This talk is about a cyclase from Oceanospirillum and a nanobody of 113 residues meant to grip it. The site is mostly helix, with a loop at one edge, and it poses a mixed problem. A greasy strip wants to be covered, but histidines, an asparagine, and exposed backbone sit close by, and polar groups buried without a partner cost energy. The binder has to offer grease and hydrogen bonds side by side. Everything here, structures and outcomes alike, is computed: when I speak of an effect on binding, I mean a prediction, not a measurement.

The target, cyclase: MAMFVVNHKVNDFSTWKLVYDAHQATRNKFGIHDHFVIQSENDPNDVTIIGEGTEQHLRAFLASDELLNAMHSAGVIGEPKVIVGEDCL

The starting nanobody: DVQLVESGGGLVQPGGSLRLSCAASESSLKSWFMAWYRQGPGEQRELVAVIESDGSAAYADSVKGRFTISRDNAKNMVYLLMSNLRPEDTAVYYCNRSPNSPWGQGTQVTVSS

Numbering simply runs along each chain. In the starting model, binder F33 covers target V19, H23, A70 and S73, while the third binding loop, CDR3, reaches H72, S73, G75 and N11. Each design below carries two changes to the best binder so far, which I call the parent.

## Design 1: positions 28 and 98

The changes are S to I at position 28, in CDR1, and S to E at position 98, in CDR3. S28 has no steady contact with the target. S98 packs against H72 and its side chain hydrogen-bonds to H72's backbone.

Here is the call for the pair: predicted binding is down. The parent stays as it was. Neither new side chain is placed with confidence. Glutamate is larger than serine and charged, so it may not fit the space by H72.

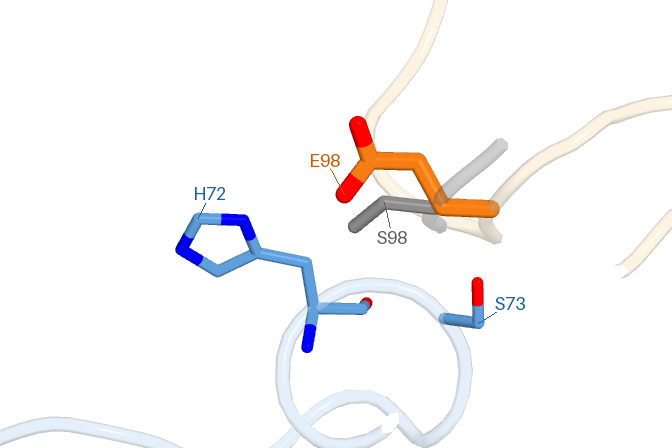
Close-up of S98E near target residues H72 and S73, with the old side chain in gray, the new one in orange and the target in blue. Only one of the repeated predictions is pictured each time, with dashes for its possible hydrogen bonds; the text goes by what most predictions agree on, which may be fewer bonds.

## Design 2: positions 28 and 52

S to I at position 28 returns, now with E to L at position 52 in CDR2. E52 hydrogen-bonds to target T26.

What this pair does, basically, is reduce predicted binding, and the parent is unchanged. The model is unsure where either new side chain sits. Leucine cannot make the hydrogen bond to T26, which may be part of the cost.

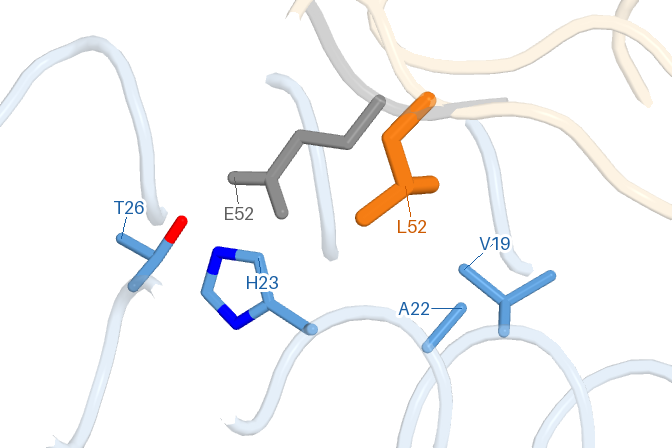
Close-up of E52L with target residues V19, A22, H23 and T26.

## Design 3: positions 98 and 99

Both changes are in CDR3: S to E at position 98, and P to G at position 99. S98 holds H72 as before, and P99 packs on S73 and G75.

The complex of the cyclase with this binder is likely looser than the parent's, so neither change is kept. No confident placement emerges for E98 or G99. Glycine has no side chain to replace proline's packing, and that plausibly adds to the trouble at 98.

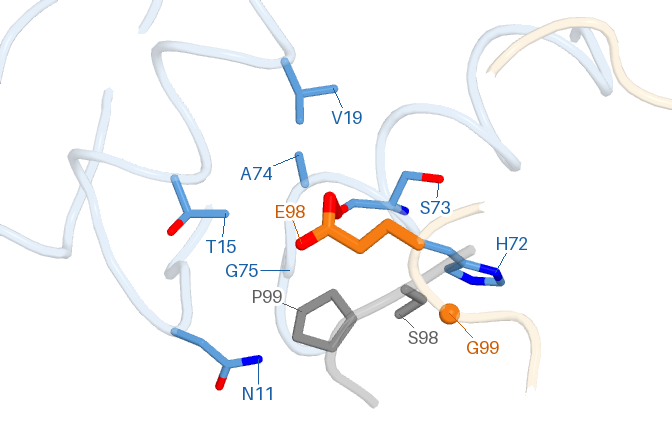
Close-up of S98E and P99G with target residues including H72, S73 and G75.

## Design 4: positions 52 and 99

Here E to L at position 52 joins P to G at position 99. The parent's E52 bonds to T26, and its P99 packs on S73 and G75.

Both changes on the binder; predicted affinity decreases relative to the parent, which stands. Neither new residue is confidently placed. The lost proline surface is again a plausible cost, though the pair doesn't tell us how much belongs to each change.

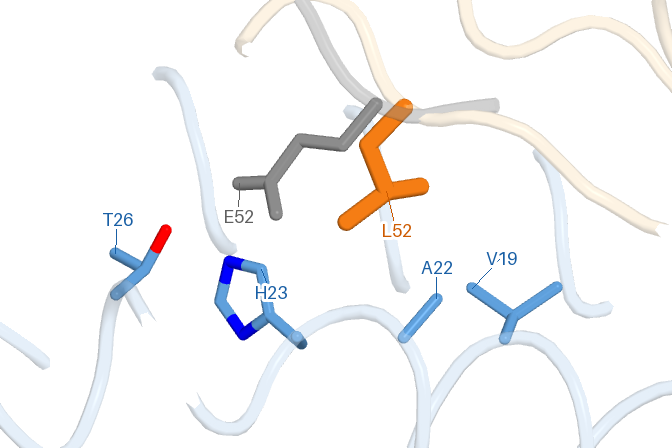
Close-up of E52L with target residues V19, A22, H23 and T26.

## Design 5: positions 52 and 56

Two CDR2 changes: E to L at position 52, and S to D at position 56. E52 has its hydrogen bond to T26, while S56 only comes near A22 and A25.

With both changes, the binder is predicted to hold the target much more firmly. Both carry forward into a new parent. L52 now packs on A22 and H23, a sensible match of grease to grease at the alanine. D56 makes no steady contact. Elsewhere, R97 gains packing and a hydrogen bond at H72, P99 gains packing on N11, and W32 loses its packing on N69. Nothing here separates the leucine's share from the aspartate's.

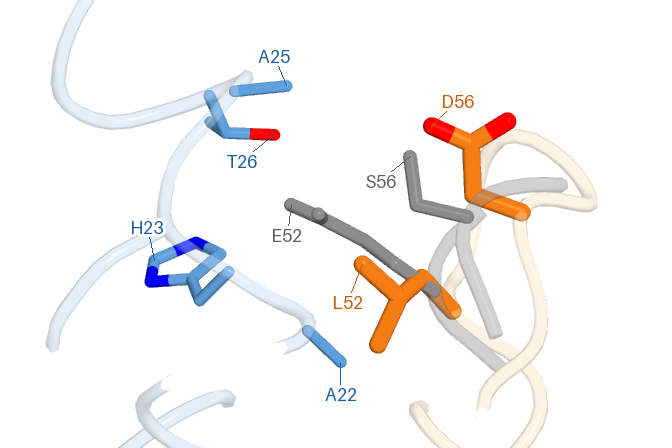
Close-up of E52L and S56D with target residues A22, H23, A25 and T26.

## Design 6: positions 32 and 98

W to Y at position 32, in CDR1, comes with S to E at position 98. In the new parent W32 has no steady contact; S98 still packs on H72 and bonds to its backbone.

Here is the call: predicted binding is sharply down, and the parent stays. Neither replacement has a trustworthy position. The larger, charged E98 is again a reasonable suspect, but Y32 is not cleared by this pair.

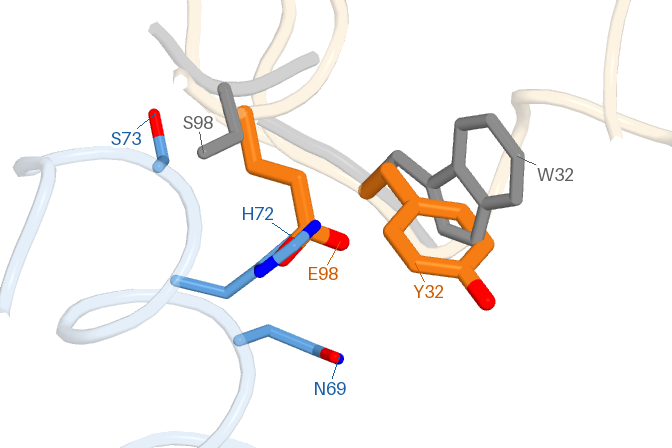
Close-up of S98E and W32Y, laid onto the earlier design's pose, with target residues N69, H72 and S73.

## Design 7: positions 50 and 101

V to F at position 50, in CDR2, is paired with S to T at position 101, in CDR3. V50 sits lightly against L18, V19, A22 and S73. S101 is just within reach of H72.

What the pair does, basically, is reduce predicted binding by a wide margin. The parent keeps V50 and S101. The model settles on no clear position for F50 or T101. Phenylalanine suits grease in principle, but it may be too big for this spot.

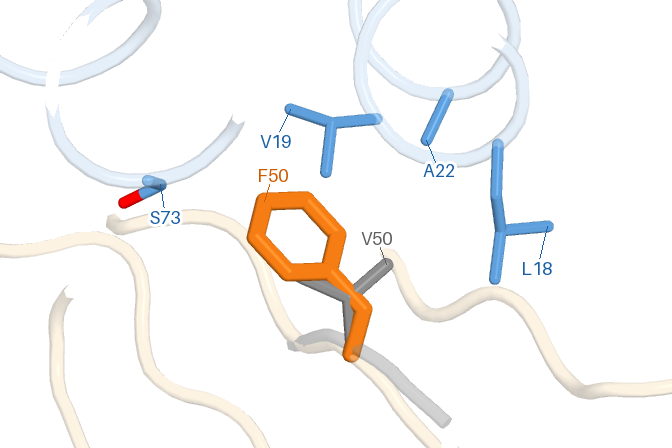
Close-up of V50F with target residues L18, V19, A22 and S73.

## Design 8: positions 32 and 101

W to Y at position 32 comes back, this time with S to D at position 101. W32 has no steady contact, and S101 only brushes H72.

The complex bearing both changes is likely tighter than the parent's, so Y32 and D101 carry forward. D101 now hydrogen-bonds to H72, and Y32 sits loosely near N69. R97 gives up its own hydrogen bond to H72. An acid beside a histidine is a natural polar pairing, which may explain the gain, though Y32 could contribute too.

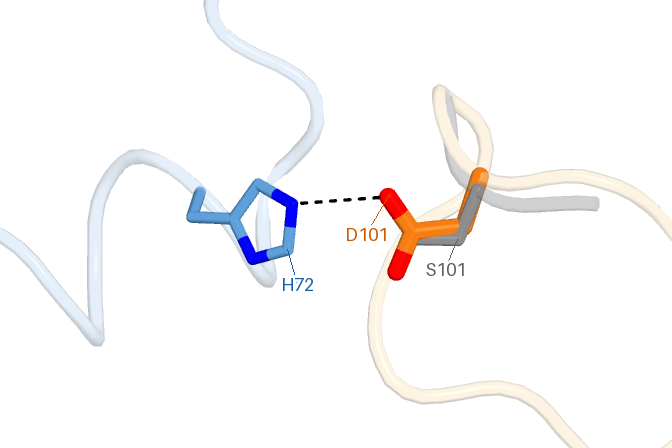
Close-up of S101D with target residue H72.

## Design 9: positions 98 and 100

In CDR3, S to N at position 98 and N to R at position 100. S98 has its packing and backbone bond at H72. N100 hydrogen-bonds to N11 and to the backbone of V76, and packs on G75.

Both changes on the binder; predicted affinity drops far below the parent's, and the parent stands. Neither new side chain is placed reliably. Arginine is longer and charged, so it probably can't repeat asparagine's compact set of contacts.

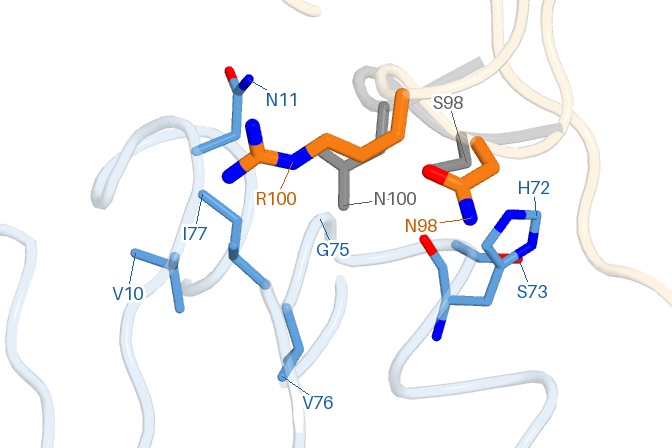
Close-up of N100R and S98N, laid onto the earlier design's pose, with target residues including N11, H72, G75 and V76.

## Design 10: positions 100 and 101

N to Y at position 100, and D to H at position 101. N100 bridges N11 and V76's backbone; D101 hydrogen-bonds to H72.

With these changes, the binder is predicted to hold the target much less firmly. The parent is kept. Neither Y100 nor H101 settles confidently. Tyrosine is far bulkier than asparagine, and histidine lacks aspartate's negative charge; either could hurt.

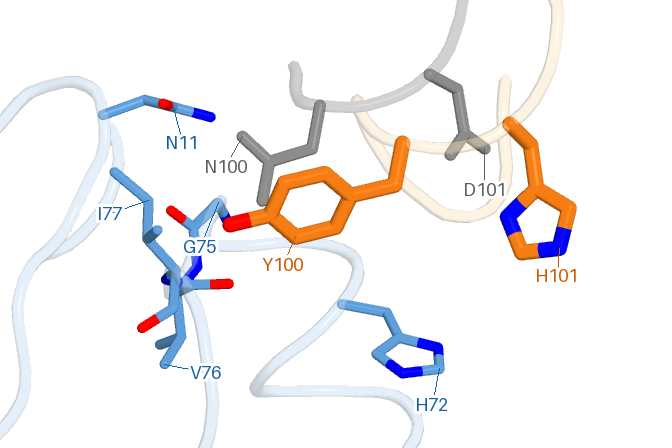
Close-up of N100Y and D101H with target residues including N11, H72, G75 and V76.

## Design 11: positions 33 and 98

F to L at position 33, in CDR1, with S to T at position 98. F33 packs on V19, H23, A70 and S73, and S98 is engaged with H72.

Here is the call: predicted binding is far down, and both changes are dropped. The new side chains have no dependable placement. Leucine is greasy but not aromatic, so it may cover this patch less well. Threonine keeps the hydroxyl but adds bulk.

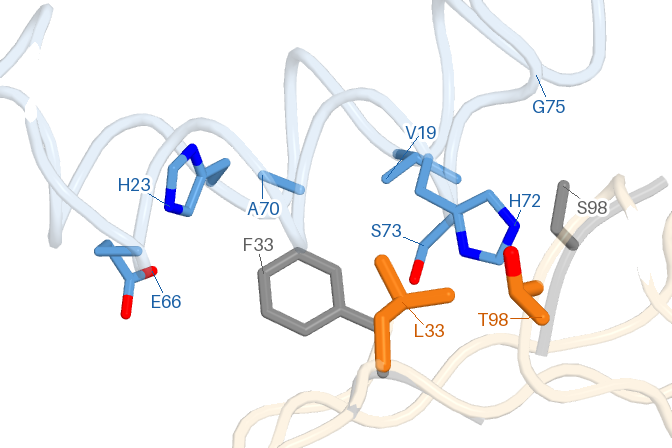
Close-up of F33L and S98T, laid onto the earlier design's pose, with target residues including V19, H23, A70 and H72.

## Design 12: positions 100 and 101

N to K at position 100, and D to G at position 101. The parent's N100 bonds to N11 and V76's backbone, and its D101 bonds to H72.

What this pair does, basically, is cut predicted binding heavily, so the parent remains. K100 and G101 are both poorly resolved in the model. Glycine has no side chain to offer H72, and lysine swaps a compact amide for a long charged chain.

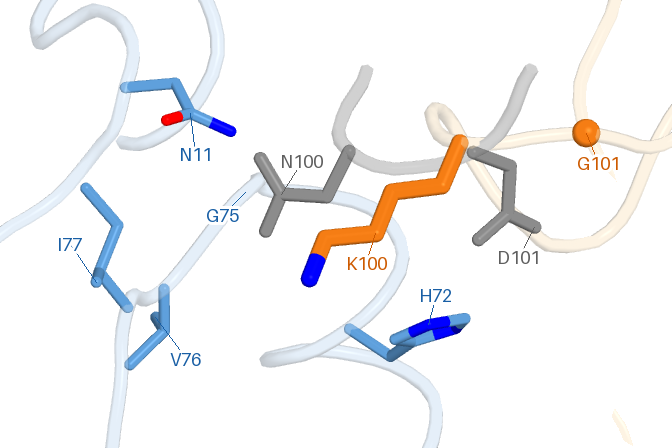
Close-up of N100K and D101G with target residues including N11, H72, G75 and V76.

## Design 13: positions 58 and 101

A to F at position 58, in CDR2, with D to T at position 101. A58 lies lightly against L18 and A22; D101 has its bond to H72.

The complex with this binder is likely much looser than the parent's, and the parent holds. No confident position appears for either residue. Phenylalanine may be too large where alanine sits, while threonine loses the acid's charge.

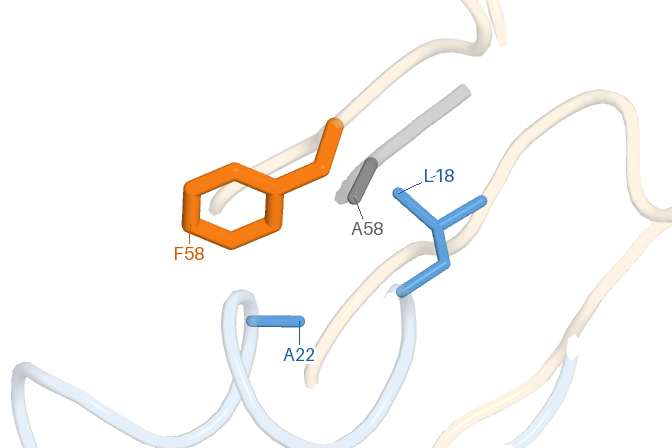
Close-up of A58F with target residues L18 and A22.

## Design 14: positions 52 and 100

L to F at position 52, and N to T at position 100. L52 packs on A22 and H23, and N100 makes its contacts with N11, G75 and V76.

Both changes on the binder; predicted affinity falls far below the parent's. Neither is kept. The model can't place F52 or T100 with confidence. Threonine is polar but has no amide, so it likely can't stand in for asparagine.

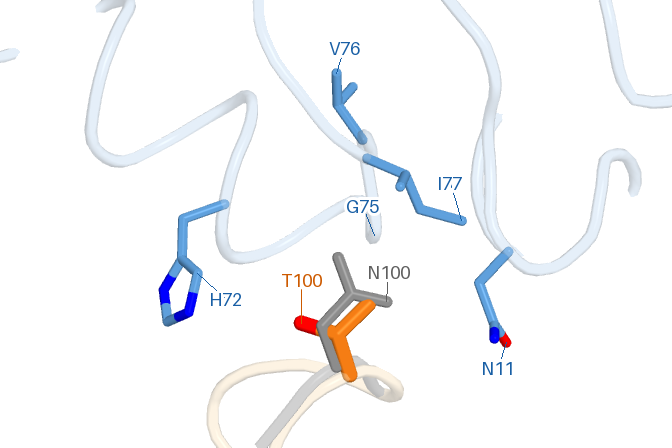
Close-up of N100T with target residues including N11, H72, G75 and V76.

## Design 15: positions 33 and 98

F to Q at position 33, and S to V at position 98. F33 covers V19, H23, A70 and S73; S98 packs on H72 and bonds to its backbone.

With both changes, the binder is predicted to hold the target much less firmly, and the parent stays. This time the new contacts are visible. Q33 hydrogen-bonds to N11 and to the backbones of S73 and A74, and V98 packs on D12 and T15. But L52 loses A22, and P99 loses A74 and G75. New hydrogen bonds apparently don't repay the lost greasy cover.

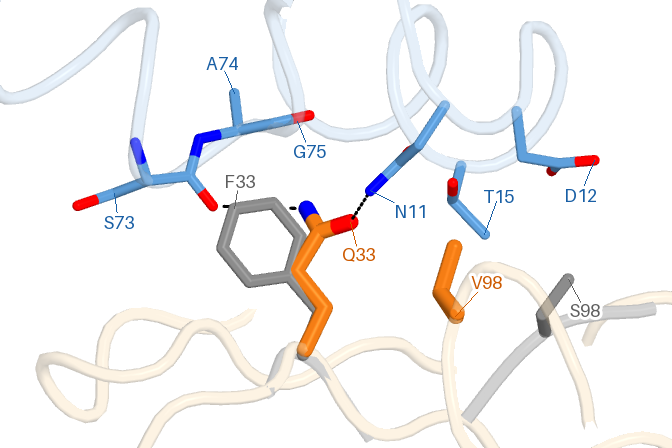
Close-up of F33Q and S98V, with the old binder laid onto the new pose, and target residues including N11, D12, T15 and S73.

## Design 16: positions 32 and 54

Y to S at position 32, and D to G at position 54, in CDR2. Y32 rests loosely near N69, and D54 lies near T26 and K29.

Here is the call: predicted binding is far down, so Y32 and D54 remain in the parent. Neither replacement makes steady contact. Losing an acid near a lysine may matter, as may losing the tyrosine ring, but such light contacts hardly explain so large a drop.

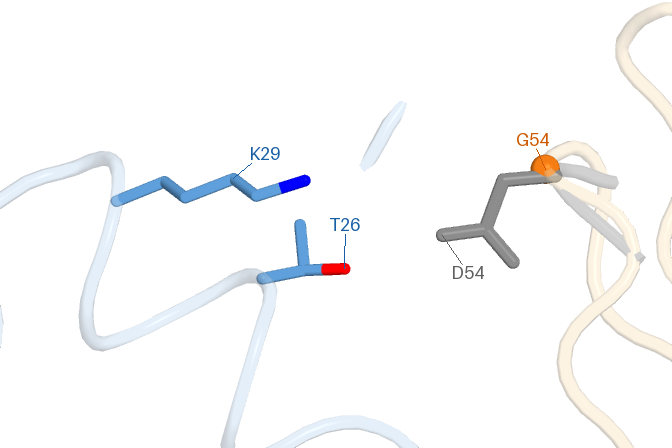
Close-up of D54G with target residues T26 and K29.

## Design 17: positions 53 and 100

S to K at position 53, in CDR2, with N to Y at position 100. S53 sits near E66, and N100 holds N11, G75 and V76.

What the pair does, basically, is reduce predicted binding by a large amount; the parent is unchanged. Neither new side chain is confidently placed. Lysine near a glutamate looks attractive on paper, so the bulky Y100 is the likelier problem, though that isn't isolated.

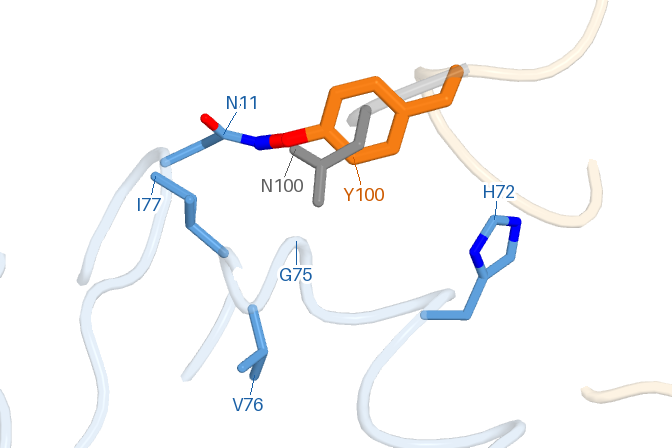
Close-up of N100Y with target residues including N11, H72, G75 and V76.

## Design 18: positions 33 and 101

F to L at position 33, and D to H at position 101. F33 packs on V19, H23, A70 and S73, and D101 bonds to H72.

The complex bearing both is likely far looser than the parent's, which stays in place. L33 and H101 lack confident positions. The lost aromatic ring and the lost acid are both plausible causes.

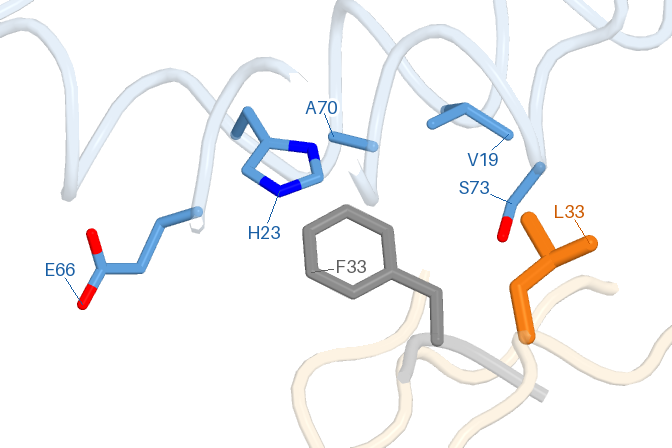
Close-up of F33L with target residues including V19, H23, A70 and S73.

## Design 19: positions 32 and 101

Y to R at position 32, and D to E at position 101. Y32 is loosely near N69; D101 hydrogen-bonds to H72.

Both changes on the binder; predicted affinity decreases greatly relative to the parent, and neither is kept. Neither residue is well placed. Glutamate keeps the negative charge but is longer, so charge alone may not be enough at 101.

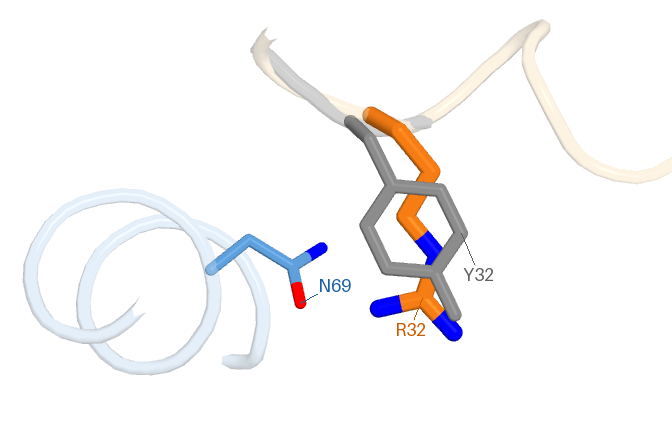
Close-up of Y32R, laid onto the earlier design's pose, with target residue N69.

## Where the parent ends up

The best design is the one from design 8: the starting nanobody with Y32, L52, D56 and D101. It is predicted to bind far better than the start, and its modelled interface carries moderate confidence.

The final nanobody: DVQLVESGGGLVQPGGSLRLSCAASESSLKSYFMAWYRQGPGEQRELVAVILSDGDAAYADSVKGRFTISRDNAKNMVYLLMSNLRPEDTAVYYCNRSPNDPWGQGTQVTVSS

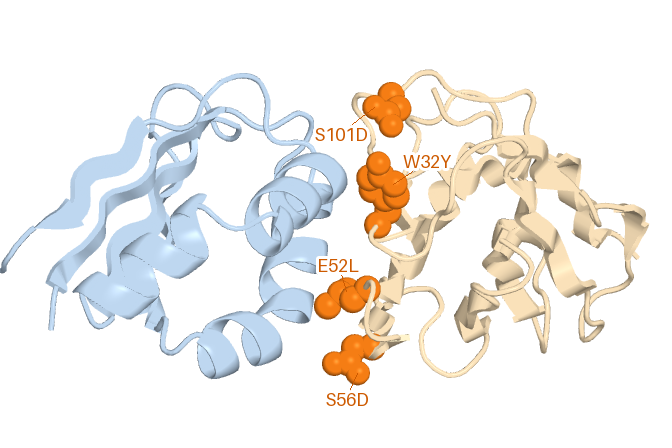
The whole final complex, with the target in pale blue, the binder in pale orange and the side chains that differ from the start as orange spheres.

## What this cyclase wants

The predictions favor a greasy center with precise polar contacts around it. At 33, they favor the aromatic F over V19, H23, A70 and S73; L and Q both sit in losing pairs. At 52, L over A22 and H23 appears in the large gain, but only beside D56, and it loses with other partners. F at 52 also loses, again in a pair.

In CDR3, 98 favors a small serine at H72: E, N, T and V all lose in company. At 100, asparagine's amide serves N11 and V76's backbone, and R, K, Y and T all fail to replace it. At 101, aspartate suits H72, while H, G, T and the longer E fall in losing pairs. Proline at 99 looks worth keeping.

What to avoid, on these predictions, is bulk at 50 and 58, where F loses, and S or R at 32, where Y is accepted. Since every design carries two changes, each of these lessons is a strong hint at best, and single changes would be the way to test them.